# Two helices on a GYD domain: a design talk

## How the starting design sat

Our target was a GYD domain-containing protein from an unclassified Rhodoblastus, and the binder was a minibinder of 63 residues folded as three helices. The structures were modelled, and every effect I report rests on how a structure prediction model rated the interface; nothing was measured.

Target sequence: MTTFVTLYNFTGQGRRTIKDTVKRAEAAKAAALQSGVKIKEILWLQGQYDIMVITESPDDAAANAFSIALLQMGNLRGQTLRAFTATEMTEILAKVP

Starting binder sequence: GEEELRRQYQRLFRRMERMLRRHPGDKRARRLLKKARKALKAGDFEKFYANAVVFLAHIAANQ

Folding the sequences together gives this model.
């Protein structure tokens, strides 16, 4: 399983329909599972970004496809970051000469 | 509001229909589109959103 962090901002469309943001997140969580993506955490933020999402996925293609789908819904803009757990990071560091 | 959301989802649905025409043999995409249309007609925007996200993710994965 691979971990991703996505940082979002609302688009104009997303802001105009802001009252739906929590229900959209719940629907997205259920939809993600159908695509093989598990949303582990969703947080609404105060600052430069509006939403942070942590996901686990079996591969990069599934994660990318789901991320593209959310962007195409038109409520969010964002970027996805490949994230490493402490366990993964430990394994990576063991390979450093 | 609800009227804004309906207009937003109607536009998205028409885009989804165009995407399906590029995938004529894709039975799963067709089923998801049918579910999204039914939800939109019923005014069930939560169910529309869920089916639309799955449809779009499926299309993206099969590019």
């Amino acid at each position: 399983m691979t971990t991703f962090v996505t940082l979002y901002n609302f688009t104009g469309q997303g802001r105009r329909t802001i009252k739906d943001t929590v229900k959209r997140a719940e629907a997205a969580k259920a939809a993600a599972l159908q695509s093989g993506v598990k949303i582990k955490e969703i947080l609404w933020l105060q600052g430069q970004y509006d939403i942070m999402v942590i996901t686990e996925s079996p591969d990069d293609a599934a994660a990318n496809a789901f991320s593209i789908a959310l962007l195409q819904m038109g409520n969010l803009r964002g970027q996805t970051l490949r994230a490493f757990t402490a366990t993964e990071m430990t394994e990576i560091l063991a390979k450093v000469p | 509001g609800e009227e804004e959301l309906r207009r937003q989802y109607q536009r998205l649905f028409r885009r989804m229909e165009r995407m399906l025409r590029r995938h004529p043999g894709d039975k799963r995409a067709r089923r998801l589109l049918k579910k999204a249309r039914k939800a939109l007609k019923a005014g069930d925007f939560e169910k529309f959103y869920a089916n639309a996200v799955v449809f779009l993710a499926h299309i993206a994965a099969n590019q």

Helices 1 and 3 of the binder did most of the touching. On helix 1, E4 formed a salt bridge with the target's R16, L5 packed against T17, Q8 hydrogen-bonded to Q13, L12 met M73, and R15 hydrogen-bonded to the backbone of Q72. On helix 3, E46 paired with K23, while Y49, A52, V53, V54, L56, A57 and A60 lined a largely greasy surface running from A27 and A31 across to F66, I68, A69 and M73.

Each variant was built on the best design so far, which I will call the reference.

## The Q72 and M73 edge

The first variant carried one helix 1 mutation, R15K. It ranked level with the reference, which stayed as it was. R15 had hydrogen-bonded to the backbone of the target's Q72, whereas K15 only grazed that residue. Lysine keeps the positive charge, which may be why so little changed.

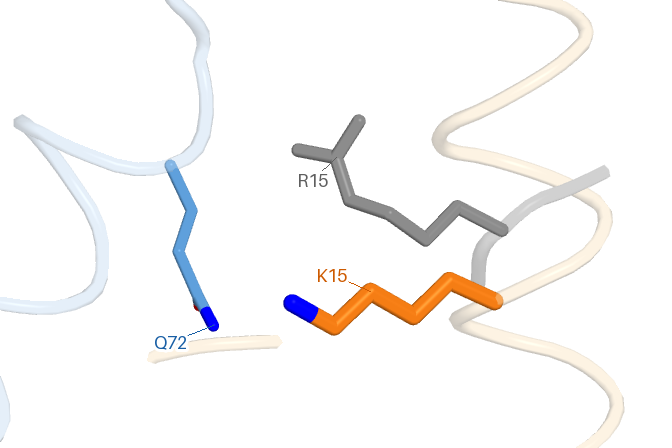
R15K on the binder, with the old side chain in gray, the new one in orange and the target's Q72 in blue. Only one of the repeated predictions is pictured each time, with dashes for its possible hydrogen bonds; some don't hold up in repeat predictions, and the text doesn't count them.

Next came L56D, alone on helix 3. It ranked far lower, and the reference was kept. L56 had packed on the target's A69, Q72 and M73; with D56 the model could no longer place the binder with confidence, so there were no new contacts to read. The likely reason is a charge put where a greasy side chain had been covered.

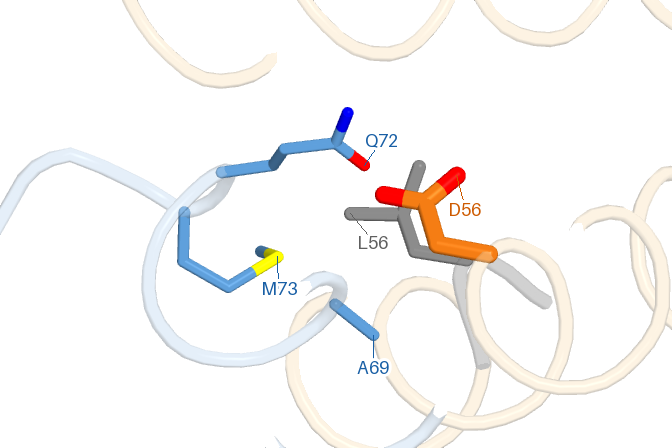
L56D on the binder, with the target's A69, Q72 and M73.

## From K23 across to I68

The next variant combined R15S, E46W, Y49I and A60L. It ranked far lower than the reference, which did not change. Before, R15 had reached Q72, E46 had paired with K23, Y49 had covered R24, A27, A28 and M73, and A60 had sat on A65 and I68. Afterwards the predicted placement was too uncertain to interpret. Four mutations moved together, so none can be singled out.

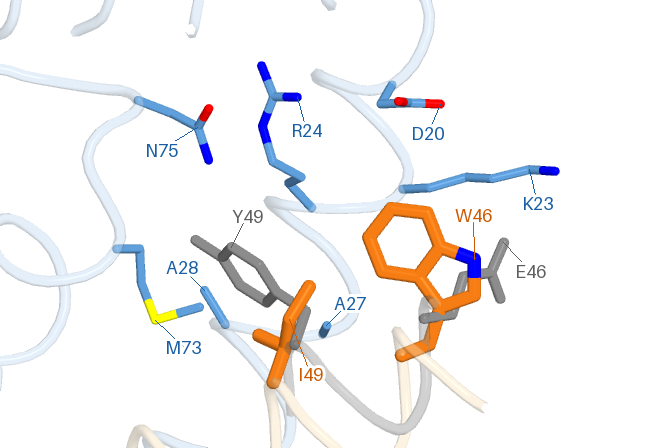
Y49I and E46W on the binder, with target residues including K23, R24, A27, A28 and M73.

Another four followed: L5H, Q8E, Y49N and L56I. This variant ranked lower, so the reference held. Helix 1 gained polar contacts, H5 with the target's D20 and E8 with R16, and I56 kept all three of the neighbors L56 had. N49, however, touched only R24, where Y49 had also covered A27, A28 and M73. Losing that large aromatic surface may have cost more than the polar contacts returned, though the set was never split.

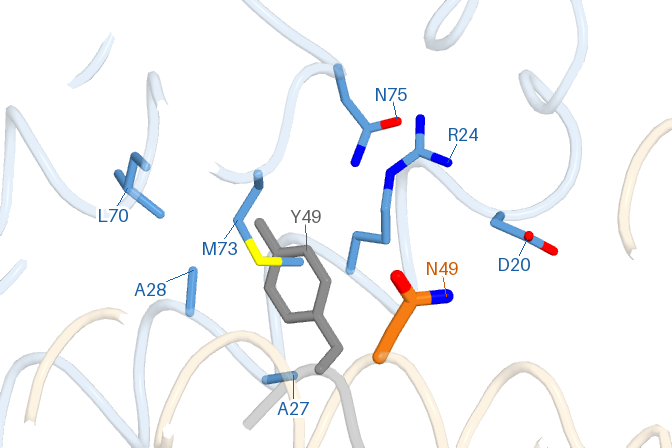
Y49N on the binder, with target residues including R24, A27, A28 and M73.

## The charged corner: R16, K23 and E26

E4N was tried by itself at the start of helix 1, and it ranked level with the reference, which stayed. The salt bridge between E4 and the target's R16 was gone, and N4 hardly met R16 at all. Nearby, L5 picked up Q13, and Y9 picked up M73 and N75. Those gains may have offset the lost charge pairing.

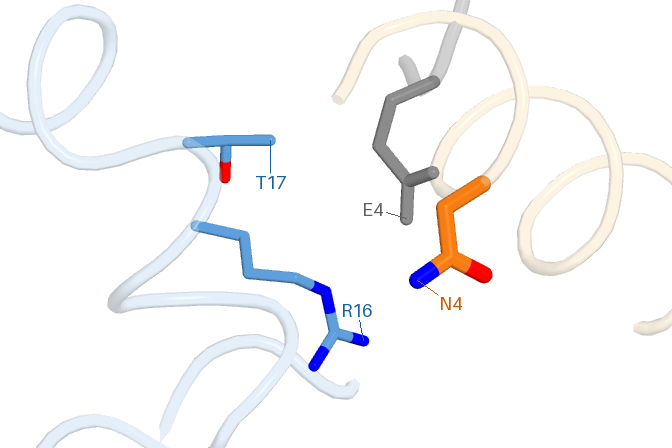
E4N on the binder, with the target's R16 and T17.

Then E46Q, again a single mutation, this time on helix 3. It ranked higher and became the new reference. E46 had paired with the target's K23; Q46 gave that up and hydrogen-bonded to E26 instead. Since E26 is itself acidic, removing a negative charge beside it may have helped.

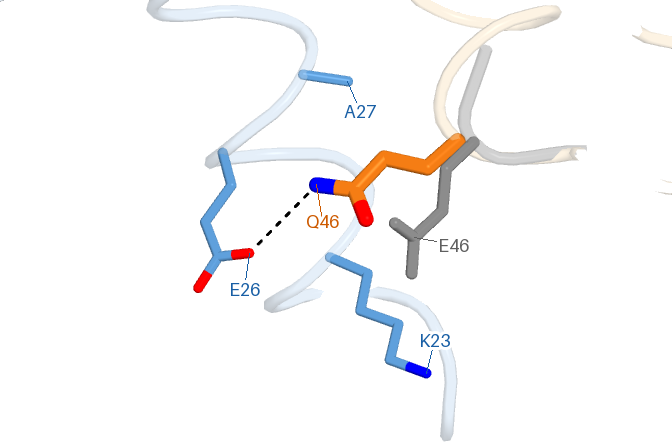
E46Q on the binder, with the target's K23, E26 and A27.

From there, Q46A trimmed the same side chain. It ranked level, and the reference kept Q46. A46 lost the hydrogen bond to E26 and only brushed A27. Alanine is neutral too, which fits the idea that the absence of a negative charge mattered more here than the new hydrogen bond.

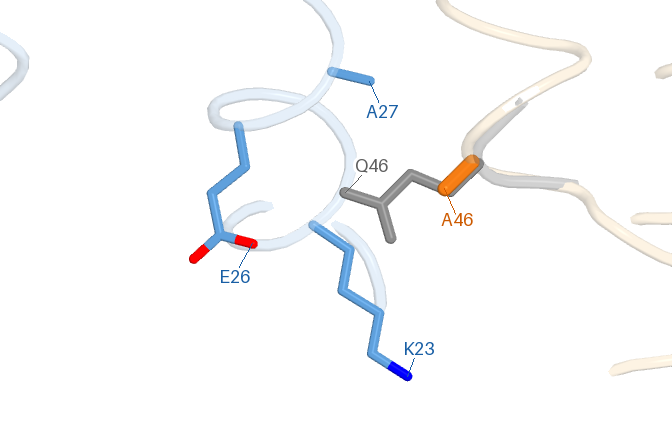
Q46A on the binder, with the target's K23, E26 and A27.

## The greasy face, with changes at R16

One variant brought together E4Y, Y49V, V54D and A60S. It ranked far lower, and the reference stood. In the reference, E4 paired with R16, Y49 covered R24, A27, A28 and M73, V54 packed on A31 and Q34, and A60 on A65 and I68. With the mutations, no placement was predicted firmly enough to trust. V54D put a charge where a greasy side chain had packed, a plausible contributor but not an isolated one.

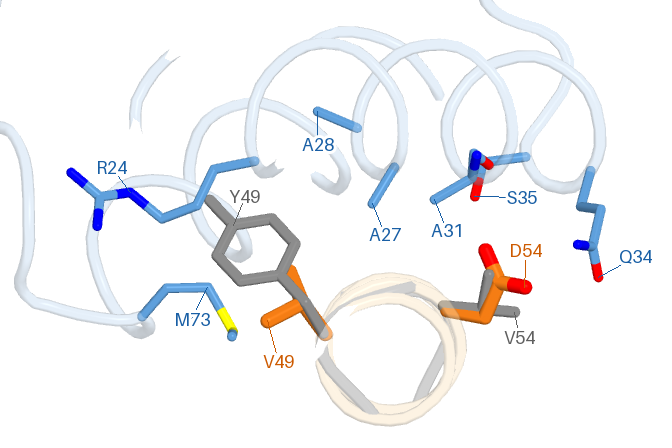
Y49V and V54D laid onto the earlier design's pose, with target residues including R24, A27, A28, A31, Q34 and M73.

The following variant held E4F, L5I, L12F and R28Q. It ranked lower, leaving the reference in place. F4 traded the salt bridge for packing on Q13 and R16, I5 added Q13 to T17, and F12 added Q72 to M73. Q28 lost the slight touch R28 had on Q34. Elsewhere, Q8 lost its hydrogen bond to Q13, and V53 lost F66. With gains and losses so mixed, the contacts do not settle the cause.

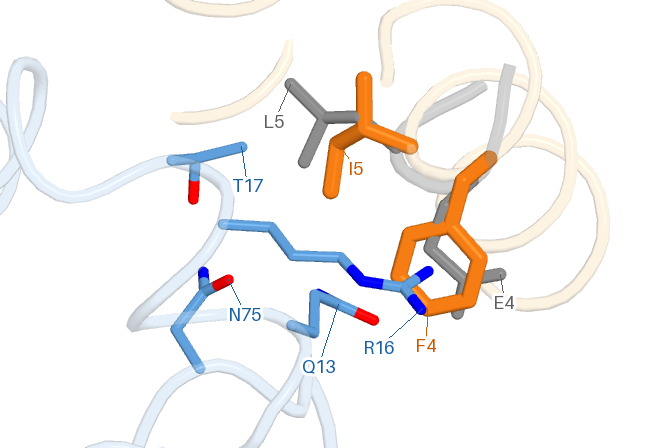
E4F and L5I on the binder, the old binder laid onto the new pose, with the target's Q13, R16, T17 and N75.

E4W, Y49H and A57S came next. They ranked lower together, and the reference was unchanged. W4 packed on Q13 and R16 in place of the salt bridge, and S57 gained a hydrogen bond to S35. H49 still met R24, A27 and M73 but lost A28. Histidine is smaller and more polar than tyrosine, which may have suited this patch less well.

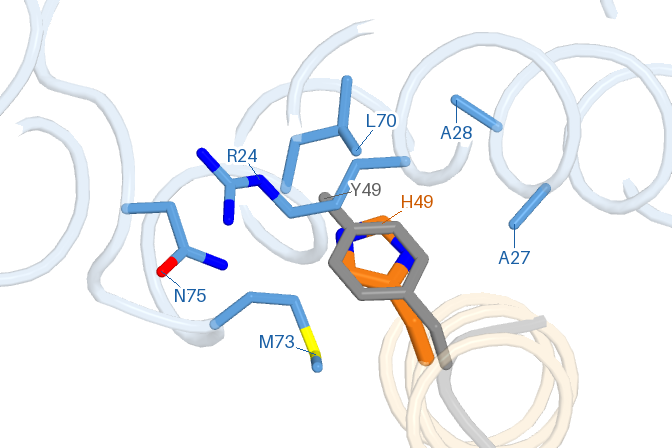
Y49H on the binder, with target residues including R24, A27, A28 and M73.

In the next variant the mutations were L5N, V53I and A60M. It ranked level, so nothing was carried forward. N5 swapped packing on T17 for a hydrogen bond to D20. I53 kept A31, F66, L70 and M73 and added A28, while M60 held on to A65 and I68. Two of the three swaps replaced one greasy side chain with another, which may explain the small effect.

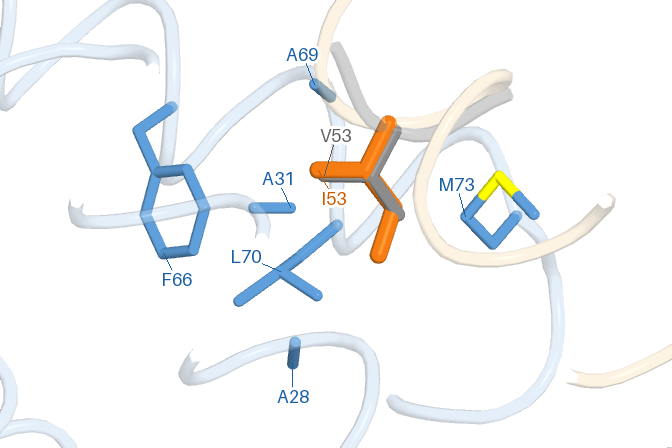
V53I on the binder, with the target's A28, A31, F66, A69, L70 and M73.

## The D59 end and the M73 center

Q8E, A52G and A61R were then made together. This variant ranked higher and became the reference. E8 still packed on Q13 without the hydrogen bond, G52 barely reached M73, and R15 lost its bond to Q72. At the far end of helix 3, R61 formed a salt bridge with the target's D59 and packed on A62, where A61 had only skimmed A65. That pairing of opposite charges is a reasonable source of the gain, but it was not tested alone.

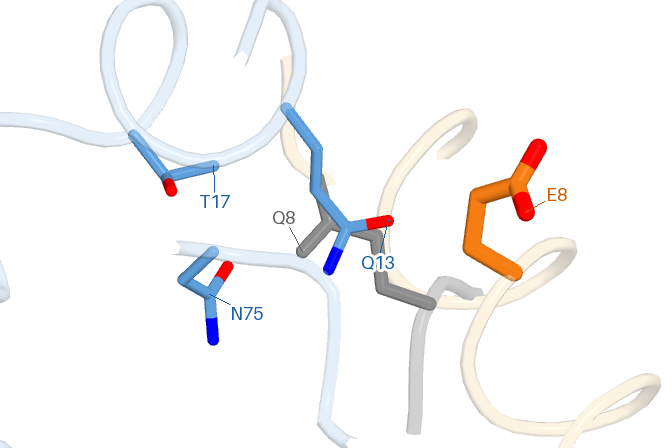
Q8E on the binder, with the target's Q13, T17 and N75.

On that new reference came L12N, F13L, F48Y and G52A. The variant ranked higher again and took over as the reference. N12 and Y48 only grazed M73, where L12 and F48 had packed. A52 regained its packing there, and position 13 touched nothing steadily before or after. E8 now hydrogen-bonded to Q13 and N75, which may have helped, though the contacts do not show which mutation mattered.

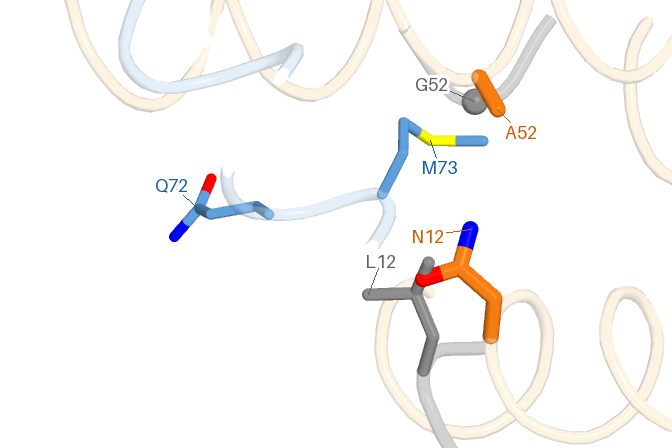
L12N and G52A on the binder, with the target's Q72 and M73.

E8Y, R15P, R28S and V53L followed. They ranked lower, and the reference stayed. Y8 packed on Q13, R16 and T17 and hydrogen-bonded to R16, but E8's bonds to Q13 and N75 were gone. L53 gained A28 and A69, and S28 lost R28's faint contact with Q34. P15 lost touch with the target; proline has no side-chain group to replace arginine's hydrogen bond to Q72, a possible part of the cost.

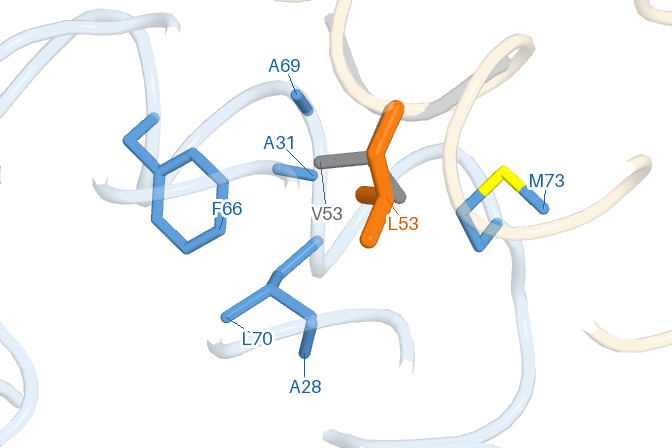
V53L on the binder, with the target's A28, A31, F66, A69, L70 and M73.

## Across R16, R24 and A69

E4R, Y49D and A60I made up another variant. It ranked far lower, and the reference remained. R4 sat close to the target's R16 where E4 had formed a salt bridge, D49 kept M73 but lost R24 and A27, and I60 added A69 to A65 and I68. Two like charges facing each other at R16 probably hurt, although Y49's lost packing cannot be separated from it.

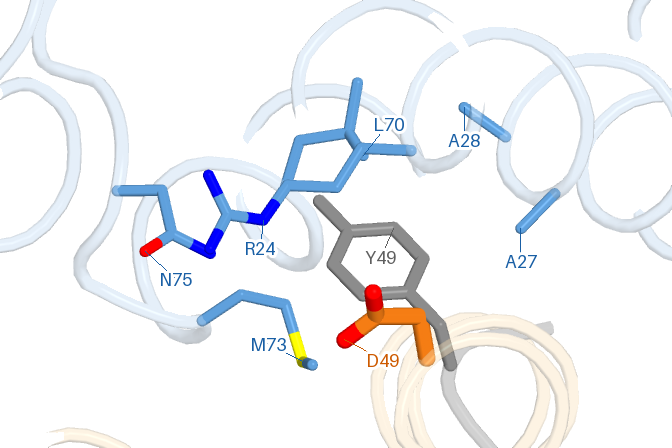
Y49D on the binder, with target residues including R24, A27, A28 and M73.

With E4D, L56E and A57F, the variant ranked far lower, and the reference again stood. D4 no longer reached R16. E56 kept A69 and Q72 but lost M73, while F57 packed more fully on S35, A62, A65 and F66. As with L56D, a charge at position 56 is the likeliest problem, though here it had company.

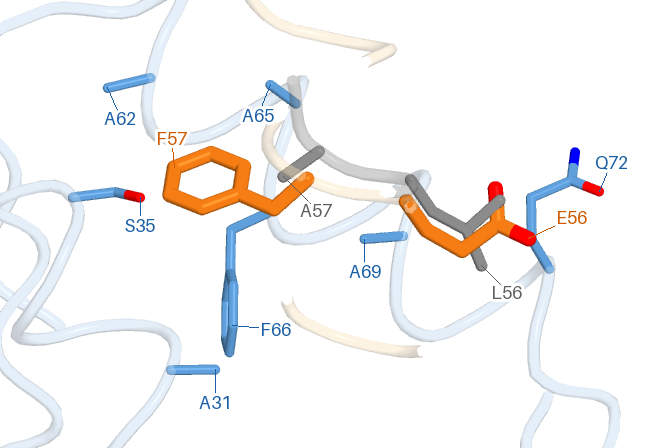
A57F and L56E on the binder, with target residues including S35, A62, A65, F66, A69 and Q72.

## What this target wants from a binder

The best design was therefore the one that brought in L12N, F13L, F48Y and G52A, on top of E46Q, Q8E and A61R. It ranked far higher than the starting design.

Final binder sequence: GEEELRREYQRNLRRMERMLRRHPGDKRARRLLKKARKALKAGDFQKYYANAVVFLAHIARNQ

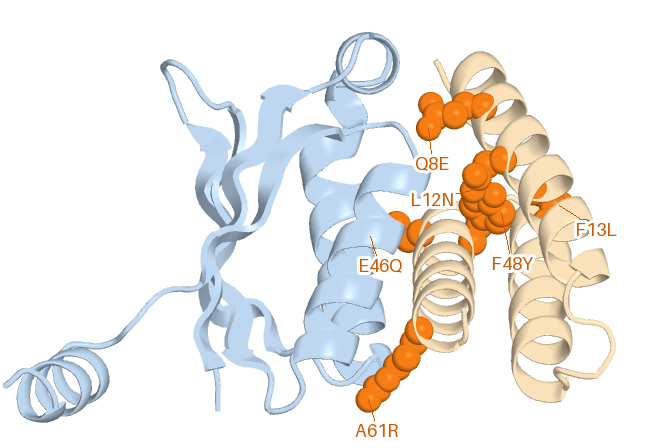
The whole final complex, with the target in pale blue, the binder in pale orange and the side chains that differ from the start as orange spheres.

The predictions favor a greasy center on helix 3. Position 56 carries the clearest lesson: keep leucine against A69, Q72 and M73, and avoid acidic residues, since aspartate alone was enough to undo the modelled complex. V53 and V54 belong to the same surface; isoleucine at 53 was tolerated in company, while leucine there and aspartate at 54 appeared only in variants that ranked lower. Y49 is best kept, because every variant that replaced it ranked lower, though always alongside other mutations. Small A60 is a safe choice, with methionine tolerated in one combination.

Around that center, charge should be matched to the target. Position 46 is better neutral than acidic, and glutamine or alanine served equally well. At position 4, glutamate can pair with R16, but asparagine did as well in the starting design, so the salt bridge looks helpful rather than essential; arginine is best avoided there. R61 facing D59 and E8 near Q13 and N75 are worth keeping, with the caution that both arrived in groups. At position 15, arginine or lysine is the sensible choice beside Q72.